Side-chain swaps in a minibinder for ribosome-binding factor A

The binder covers a helix near the C-terminus of ribosome-binding factor A, a face rich in leucine and isoleucine, along with a neighbouring patch of mixed polar and nonpolar residues. It has 88 residues and initially lays the first two of its three helices against this surface. Nothing here was measured: both the structures and the effects on binding are computed predictions.

Target sequence: MNLLYSKQPTQRQLVIASSIQQVVSKAFVTQEIYHPNLEDTMMVFPFVKITADLKIATIYVDCLNKDKVKGVLEILKSLTVEIRKLIANKLKLKYTPEIRFVEDTITQKQSNLLRLIDNIS

Starting binder: NHPTPNQMIYLKRAQTNASYLDKITKLVEKGLGTPEQLIKLLDMLIDISKEARKEMREMGESHPMIEAMFNNTIDDAKALKKEVEAML

This is the structural model for those sequences.
């Protein structure tokens, strides 16, 4: 492997990603962002990645009820403008990244593992 | 020491991984799957459990009971992996 071709994030990427994660997580806990179909949904936002050019932030989502994750992602997509405005206001960013929501990697890996187990049994 | 709402999600992840270990254990007991397939499943389970535990710690959501569940699943999966490796 060529170590010169590392995809390690910069310090600035890490700071902004952590800040977005904290703002988004707090917003749903404090109901600064509200949607009635999320009211009884326990969500976490375990991880945020941001591109090196700082233009796109990907927010990873998990839910207590795994059957609801797809529906939660659709609702979060419908709230993108409101959430992006909140991020801009809280972080005082001149150029706020576009945001996307995706299913958390741990949830994806658990689903994939179950599928493999079930294929043998 | 009741888990918080966020910690409940990590509890569910730990319970899910423990449940998958039970399923793999049943495959081994029934002689289903090749040793290579079973080792792959166990490696995936160990990796997922370690990653979930690490994420929980990084988010500041650690709880002693949930930590123990991840640790037990990892240790038991490693032990089962050694048993399956002896079948090769």
């Amino acid at each position: 492997m060529n170590l010169l071709y590392s995809k390690q994030p910069t310090q600035r990427q890490l700071v902004i990603a952590s800040s977005i994660q904290q703002v988004v997580s707090k917003a749903f806990v404090t109901q600064e962002i509200y949607h009635p179909n999320l009211e009884d949904t326990m969500m976490v936002f375990p991880f945020v990645k941001i591109t090196a050019d700082l233009k796109i932030a990907t927010i990873y989502v998990d839910c207590l009820n795994k059957d609801k994750v797809k529906g939660v992602l659709e609702i979060l997509k419908s709230l993108t403008v409101e959430i992006r405005k909140l991020i801009a206001n809280k972080l005082k960013l001149k150029y706020t990244p576009e945001i996307r929501f995706v299913e958390d990697t741990i949830t994806q890996k658990q689903s994939n593992l179950l599928r493999l187990i079930d294929n043998i049994s | 020491n009741h888990p918080t709402p966020n910690q409940m999600i990590y509890l569910k992840r730990a319970q899910t991984n423990a449940s998958y270990l039970d399923k793999i254990t049943k495959l081994v007991e029934k002689g289903l799957g090749t040793p290579e397939q079973l080792i792959k499943l166990l490696d995936m389970l160990i990796d997922i459990s370690k990653e979930a535990r690490k994420e929980m710690r990084e988010m500041g959501e650690s709880h002693p009971m949930i930590e123990a569940m991840f640790n037990n699943t990892i240790d038991d999966a490693k032990a089962l992996k050694k048993e399956v490796e002896a079948m090769l």

Each variant makes swaps in the binder and is compared with the baseline, the best design so far. Its swaps are carried forward only if it becomes the new baseline.

Does L27K + E55D compromise binding? Binder L27, in helix 1, rests on target I120 and S121. Binder E55, in helix 2, lies against target P46, near the similarly charged D104.

Result: No, predicted binding is intact. The binder shifts, K27 meets target I117 and I120 and hydrogen-bonds to the I120 backbone, and D55 gains a salt bridge to target K49 and a hydrogen bond to Y60. Lost contacts with target V44 and C63 may offset these gains.

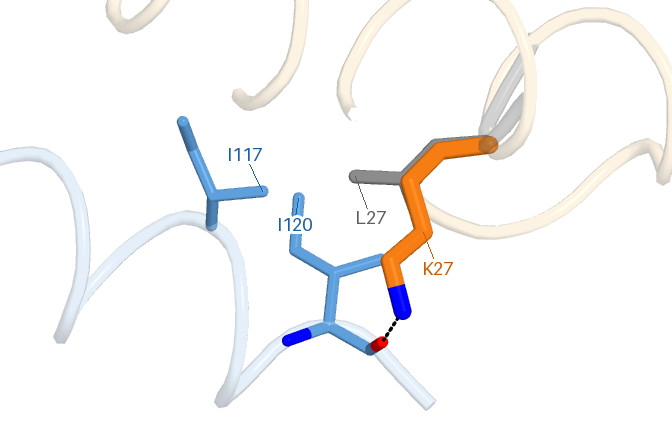
L27K beside target I117 and I120, with the old side chain gray, the new one orange and target residues blue. These views use one predicted model apiece and draw its polar contacts as dashes; the text counts only contacts that most of the models share.

How does M44D + I48V rate? Both sit in binder helix 2, M44 against target L113 and L116, and I48 against K109, Q110 and L113.

Result: Neutral, most likely, in the prediction. D44 only grazes the leucines, while V48 touches target I106 and K109. Aspartate is a poor partner for leucine, so the tolerance suggests that position 44 contributes little.

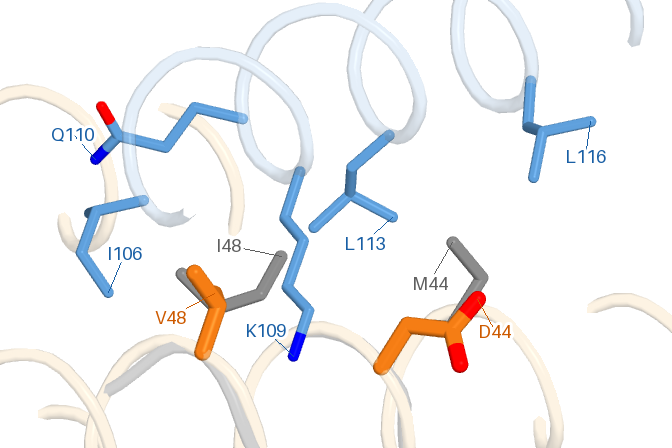
M44D + I48V with target I106, K109, Q110, L113 and L116.

Could I9M + R13Y boost affinity? In binder helix 1, I9 touches target M43, V44, C63 and L64. R13 forms salt bridges with target D62 and D104, lies near the positive K66, and contacts I106 and Q110.

Result: No, predicted binding stays level. In a shifted pose, M9 meets target P46 and F47, while Y13 hydrogen-bonds to D104 and keeps the I106 and Q110 contacts. The arginine's salt bridges appear replaceable.

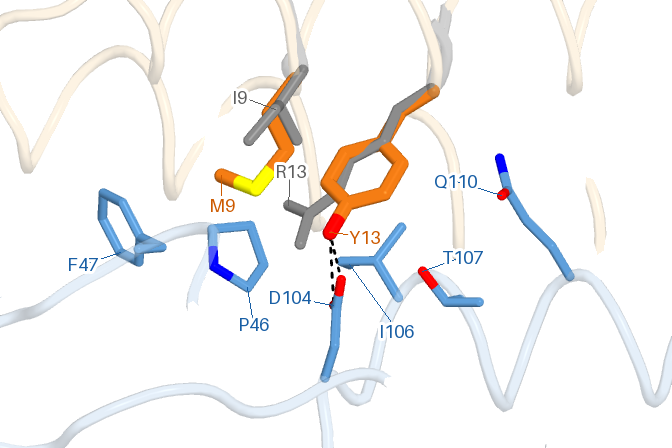
I9M + R13Y with target P46, F47, D104, I106 and Q110.

Should L32I + L41W go into affinity maturation? Binder L32, in a loop, skims target I120 and S121. L41, in helix 2, nestles against target L113, L116 and I117.

Result: Optional; modelled binding seems unaffected. W41 keeps those partners, and both new residues reach target I120, which binder Q37 releases. This nonpolar face apparently accommodates extra bulk without rewarding it.

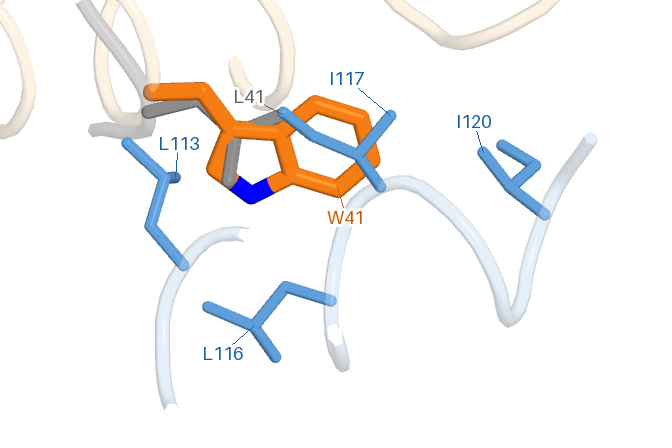
L41W against target L113, L116, I117 and I120.

Does R13F + A86K compromise binding? Binder R13 pairs with target D62 and D104 and contacts I106 and Q110. A86, in helix 3, has no lasting target contact.

Result: It doesn't; predicted binding strengthens, and this becomes the baseline. F13 sits against target F47, I106 and Q110, keeping the backbone hydrogen bond to Q110. The binder shifts, bringing its P5 onto target Q13 and L14 and its N6 onto K49. A nonpolar ring plausibly suits F47 and I106 better than a charge does. K86 stays off the interface, making F13 the likelier cause, although neither swap is tested alone.

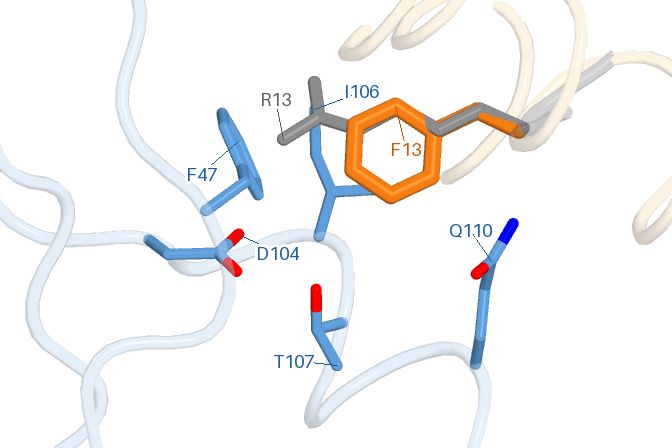
R13F among target F47, D104, I106, T107 and Q110.

How does N17A + E55S rate? Binder N17, in helix 1, hydrogen-bonds to target Q110, and E55 now does the same to target Y60.

Result: Harmful, most likely, to predicted binding. Both bonds disappear, and binder P5 and N6 lose their new contacts with target Q13, L14 and K49. The shorter side chains probably cannot reach their partners, though either swap could account for the loss.

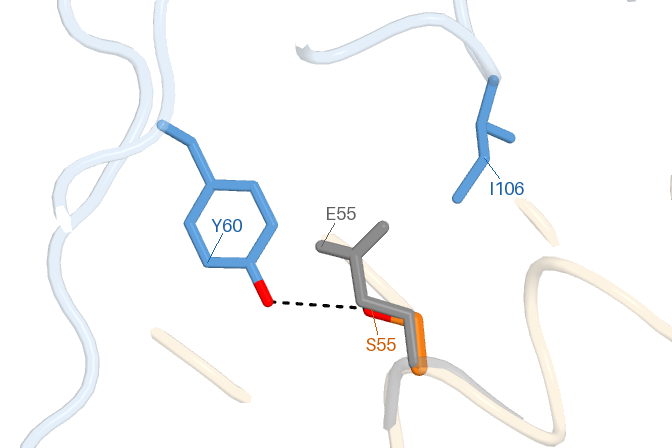
E55S near target Y60 and I106.

Could Y10I + N17H boost affinity? Binder Y10, in helix 1, only brushes target K49 and Y60, while N17 hydrogen-bonds to Q110.

Result: No, it is predicted to reduce binding. I10 meets target F47 and H17 still bonds to Q110, but the pose moves and binder P5 and N6 again let go. The new local contacts look reasonable, so the cost may lie in displacing the start of helix 1.

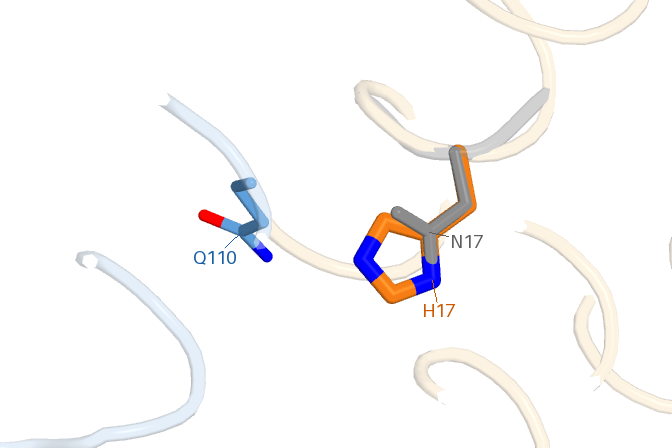
N17H beside target Q110.

Should L32E + E51D go into affinity maturation? Binder L32 skims target I120 and S121. E51, in helix 2, hydrogen-bonds to target T105, leans on I106 and K109, and forms a salt bridge with K109.

Result: Optional; predicted binding hardly changes. E32 remains peripheral, and the shorter D51 keeps only the salt bridge. That charge pair may be the useful part of position 51.

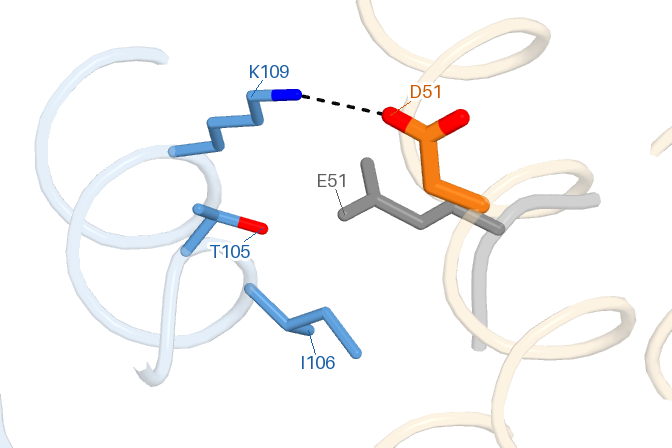
E51D with target T105, I106 and K109.

Does Y20T + M44L compromise binding? Binder Y20, in helix 1, spreads over target Q110, L113, L114 and I117 and hydrogen-bonds to the Q110 backbone. M44 touches target L113 and L116.

Result: No, binding is expected to hold. T20 retains target L113 and L114, and L44 retains L113. Despite its broad footprint, the tyrosine seems dispensable here, perhaps because threonine preserves some nonpolar contact.

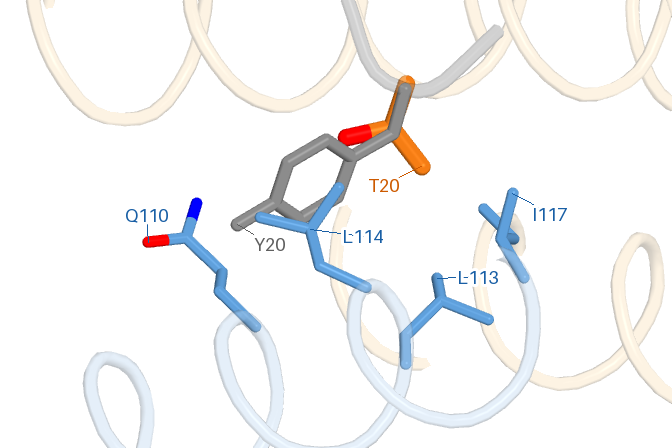
Y20T with target Q110, L113, L114 and I117.

How does I9V + K23E rate? Binder I9 now rests on target F47 and K49. K23, further along helix 1, lies across target L114 and I117.

Result: Most likely harmful, by the computed comparison. Both new residues largely lose touch with the target, and binder F13 no longer presses on target F47 and Q110. Valine may be too short to support that cluster, and glutamate offers less hydrocarbon than lysine; their effects cannot be separated.

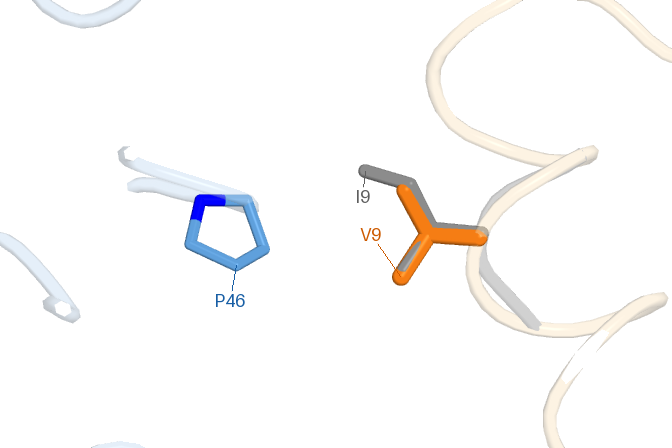
I9V near target P46.

Could L27K + M59E boost affinity? Binder L27 touches target I120 and S121. M59, in helix 2, makes only glancing contact with K49, Y60 and R100 on the target's strands.

Result: Yes, binding is predicted to improve, giving a new baseline. E59 forms salt bridges with target K49 and R100, while K27 lies on I117 and I120 and bonds to the I120 backbone. L27K brought no gain alongside E55D, so engaging the strands through position 59 is the likelier explanation, though that earlier baseline differed.

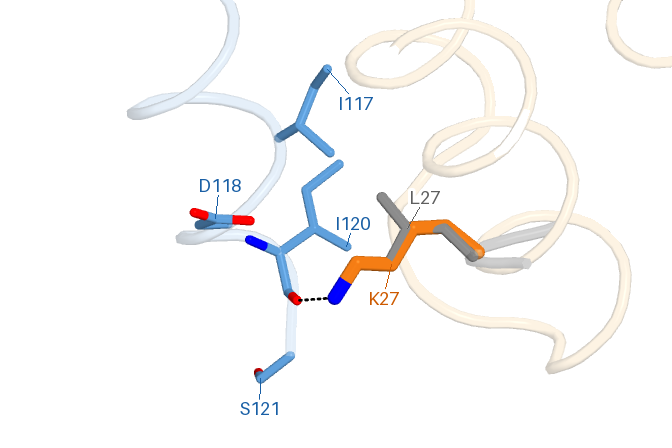
L27K with target I117, D118, I120 and S121.

Should Y20F + K27A go into affinity maturation? Binder Y20 and K27 both lie along the target helix, hydrogen-bonding to the backbone at Q110 and I120 respectively.

Result: Optional; the modelled effect is negligible. F20 keeps the ring's contacts, A27 scarcely reaches target I120, and binder K23 regains target I117. Both hydrogen bonds vanish, suggesting that neither is essential.

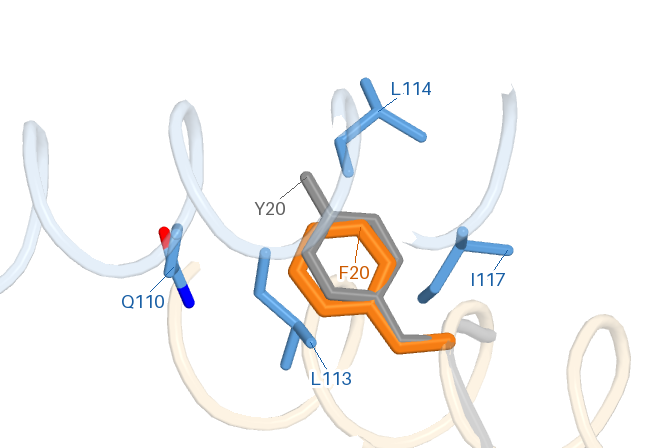
Y20F against target Q110, L113, L114 and I117.

Does K27M + L32F compromise binding? Binder K27 contacts target I117 and I120, and L32 now rests on S121.

Result: No, predicted binding is preserved. M27 touches target I120 and S121, and F32 stays on S121. The tip of the target chain seems indifferent to these side chains, perhaps because it is exposed.

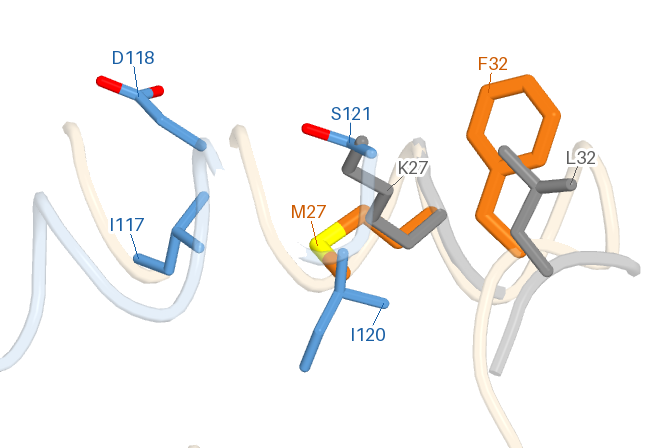
K27M + L32F with target I117, D118, I120 and S121.

How does E59W + K82A rate? Binder E59 forms salt bridges with target K49 and R100. K82, in helix 3, makes no persistent contact.

Result: Beneficial, most likely; predicted binding rises and this becomes the baseline. W59 lies on target R100 and V102, binder Y10 gains a hydrogen bond to target K49, and A82 stays clear of the target. A broad ring against arginine and valine may be worth more than exposed salt bridges. Glutamate and tryptophan could both help by engaging strands that methionine only brushed, although a contribution from K82A is not excluded.

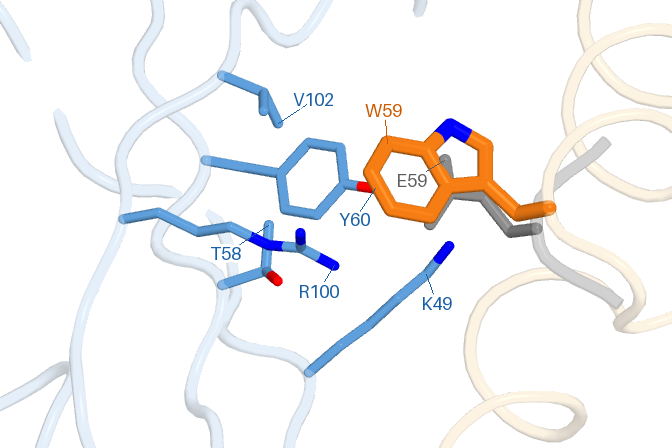
E59W with target K49, T58, Y60, R100 and V102.

Could L38I + A52R boost affinity? In binder helix 2, L38 grazes target I120 and the small A52 sits against I106.

Result: No, predicted binding falls sharply. I38 remains marginal. R52 adds hydrogen bonds to target T107 and Q110, but binder F13 loses its I106 contact and its backbone bond to Q110. The long arginine probably intrudes where F13 sits, costing more than its own bonds return.

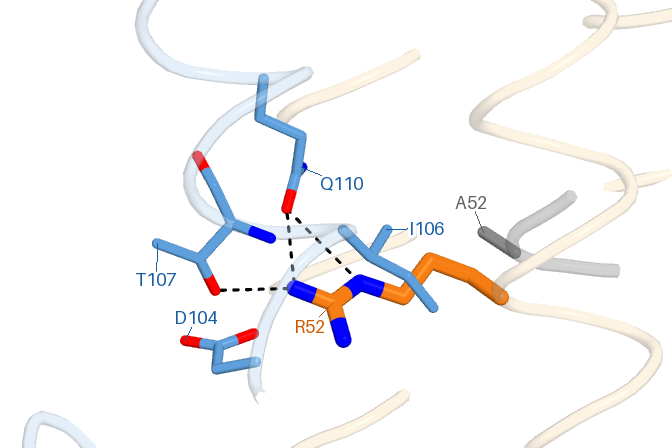
A52R with target D104, I106, T107 and Q110.

Should I9N + Y20S go into affinity maturation? Binder I9 rests on target F47 and K49, and Y20 spans Q110, L113, L114 and I117.

Result: No; it is predicted to undermine binding severely. N9 has no stable partner, S20 hardly touches the helix, and the binder shifts, pulling its P5 off target T10, Q13 and L14. Two nonpolar contacts are lost together. Since position 20 tolerated threonine and the I9V variant also suffered, position 9 is the stronger suspect.

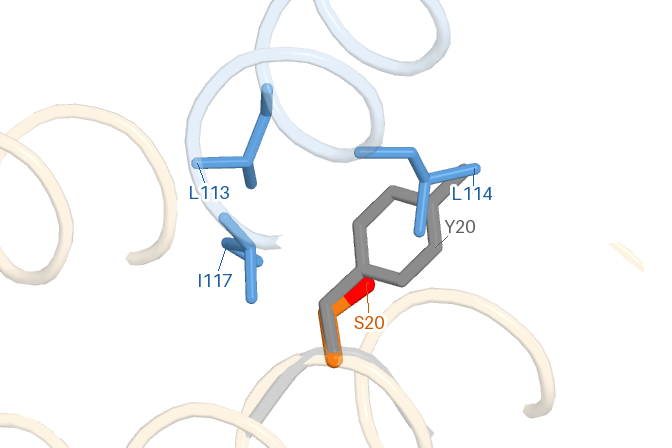
Y20S near target L113, L114 and I117.

Does L32M + L41F compromise binding? Binder L32 touches target S121, and L41 contacts L113, L116, I117 and I120.

Result: No, computed binding is about the same. M32 adds target I120, and F41 keeps all of leucine's partners. As with tryptophan, a ring at 41 appears to do a job that leucine already does.

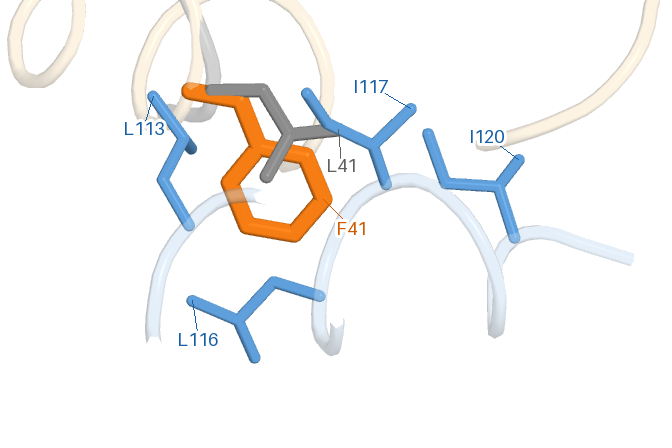
L41F against target L113, L116, I117 and I120.

How does F13K + Q37E rate? Binder F13 sits among target F47, I106 and Q110. Q37, in helix 2, only brushes I120.

Result: Very harmful, most likely, in the prediction. K13 forms salt bridges with target D62 and D104, as arginine once did, but loses F47. The pose shifts, and binder P5 and N6 lose target T10, Q13 and K49. With E37 still peripheral, the likely lesson is that charge pairing at 13 cannot replace the phenyl ring in this pose.

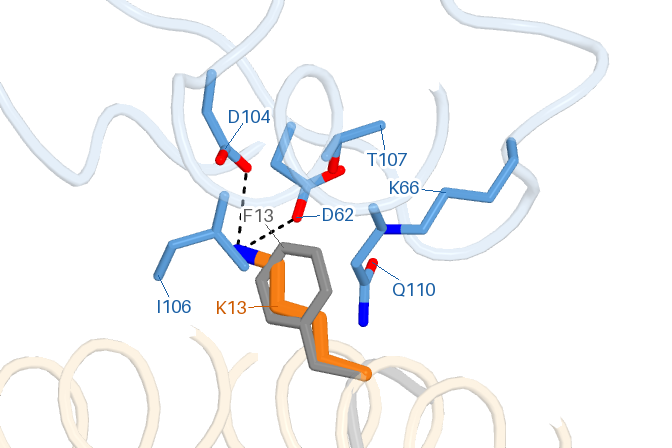
F13K with target D62, K66, D104, I106 and Q110.

Could Q37R + M44L boost affinity? Binder Q37 skims target I120, and M44 lies on L113 and L116.

Result: No, predicted binding stays level. R37 merely brushes target N119 and I120, while L44 keeps L113. Both positions seem to tolerate varied chemistry.

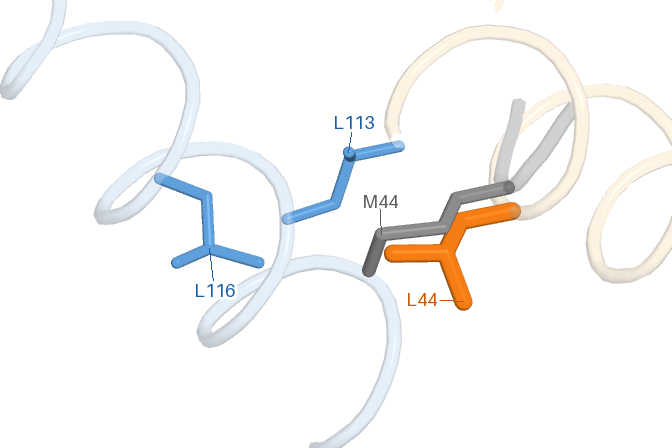
M44L beside target L113 and L116.

The best design overall carries R13F + L27K + M59W + K82A + A86K. It is predicted to bind far better than the starting binder, with a confidently modelled interface.

Final binder: NHPTPNQMIYLKFAQTNASYLDKITKKVEKGLGTPEQLIKLLDMLIDISKEARKEMREWGESHPMIEAMFNNTIDDAKALKAEVEKML

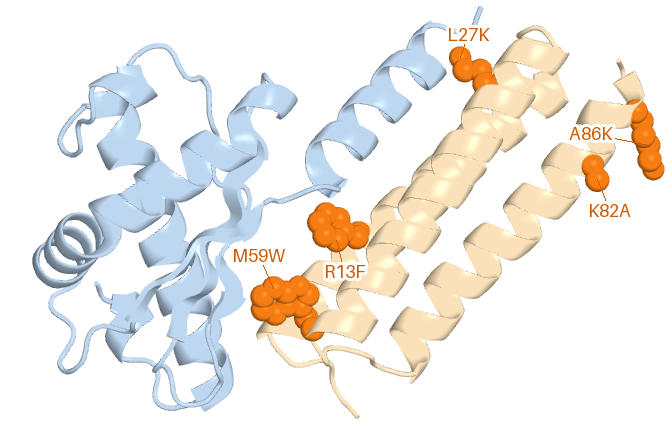
The final complex, with the target pale blue, the binder pale orange and side chains that differ from the start as orange spheres.

The predictions favor a binder that holds the target's strands as well as its C-terminal helix. They favor phenylalanine at binder position 13 against target F47 and I106, a sizeable nonpolar residue such as isoleucine at 9, and tryptophan at 59 over target R100 and V102. Alanine at 52 appears to leave room for F13. Binder P5 and N6 seem to anchor the pose near target Q13, L14 and K49, and Y10, N17, K23 and E55 are worth retaining, although their individual roles are unresolved.

Along the target helix, the predictions are content with nonpolar cover from binder positions 20, 41 and 48 and an acid at 51 facing target K109. Positions 27, 32, 37 and 44 are permissive. They disfavor a positive charge at 13, a small or polar residue at 9, and a long side chain at 52, even where such a swap adds hydrogen bonds or salt bridges.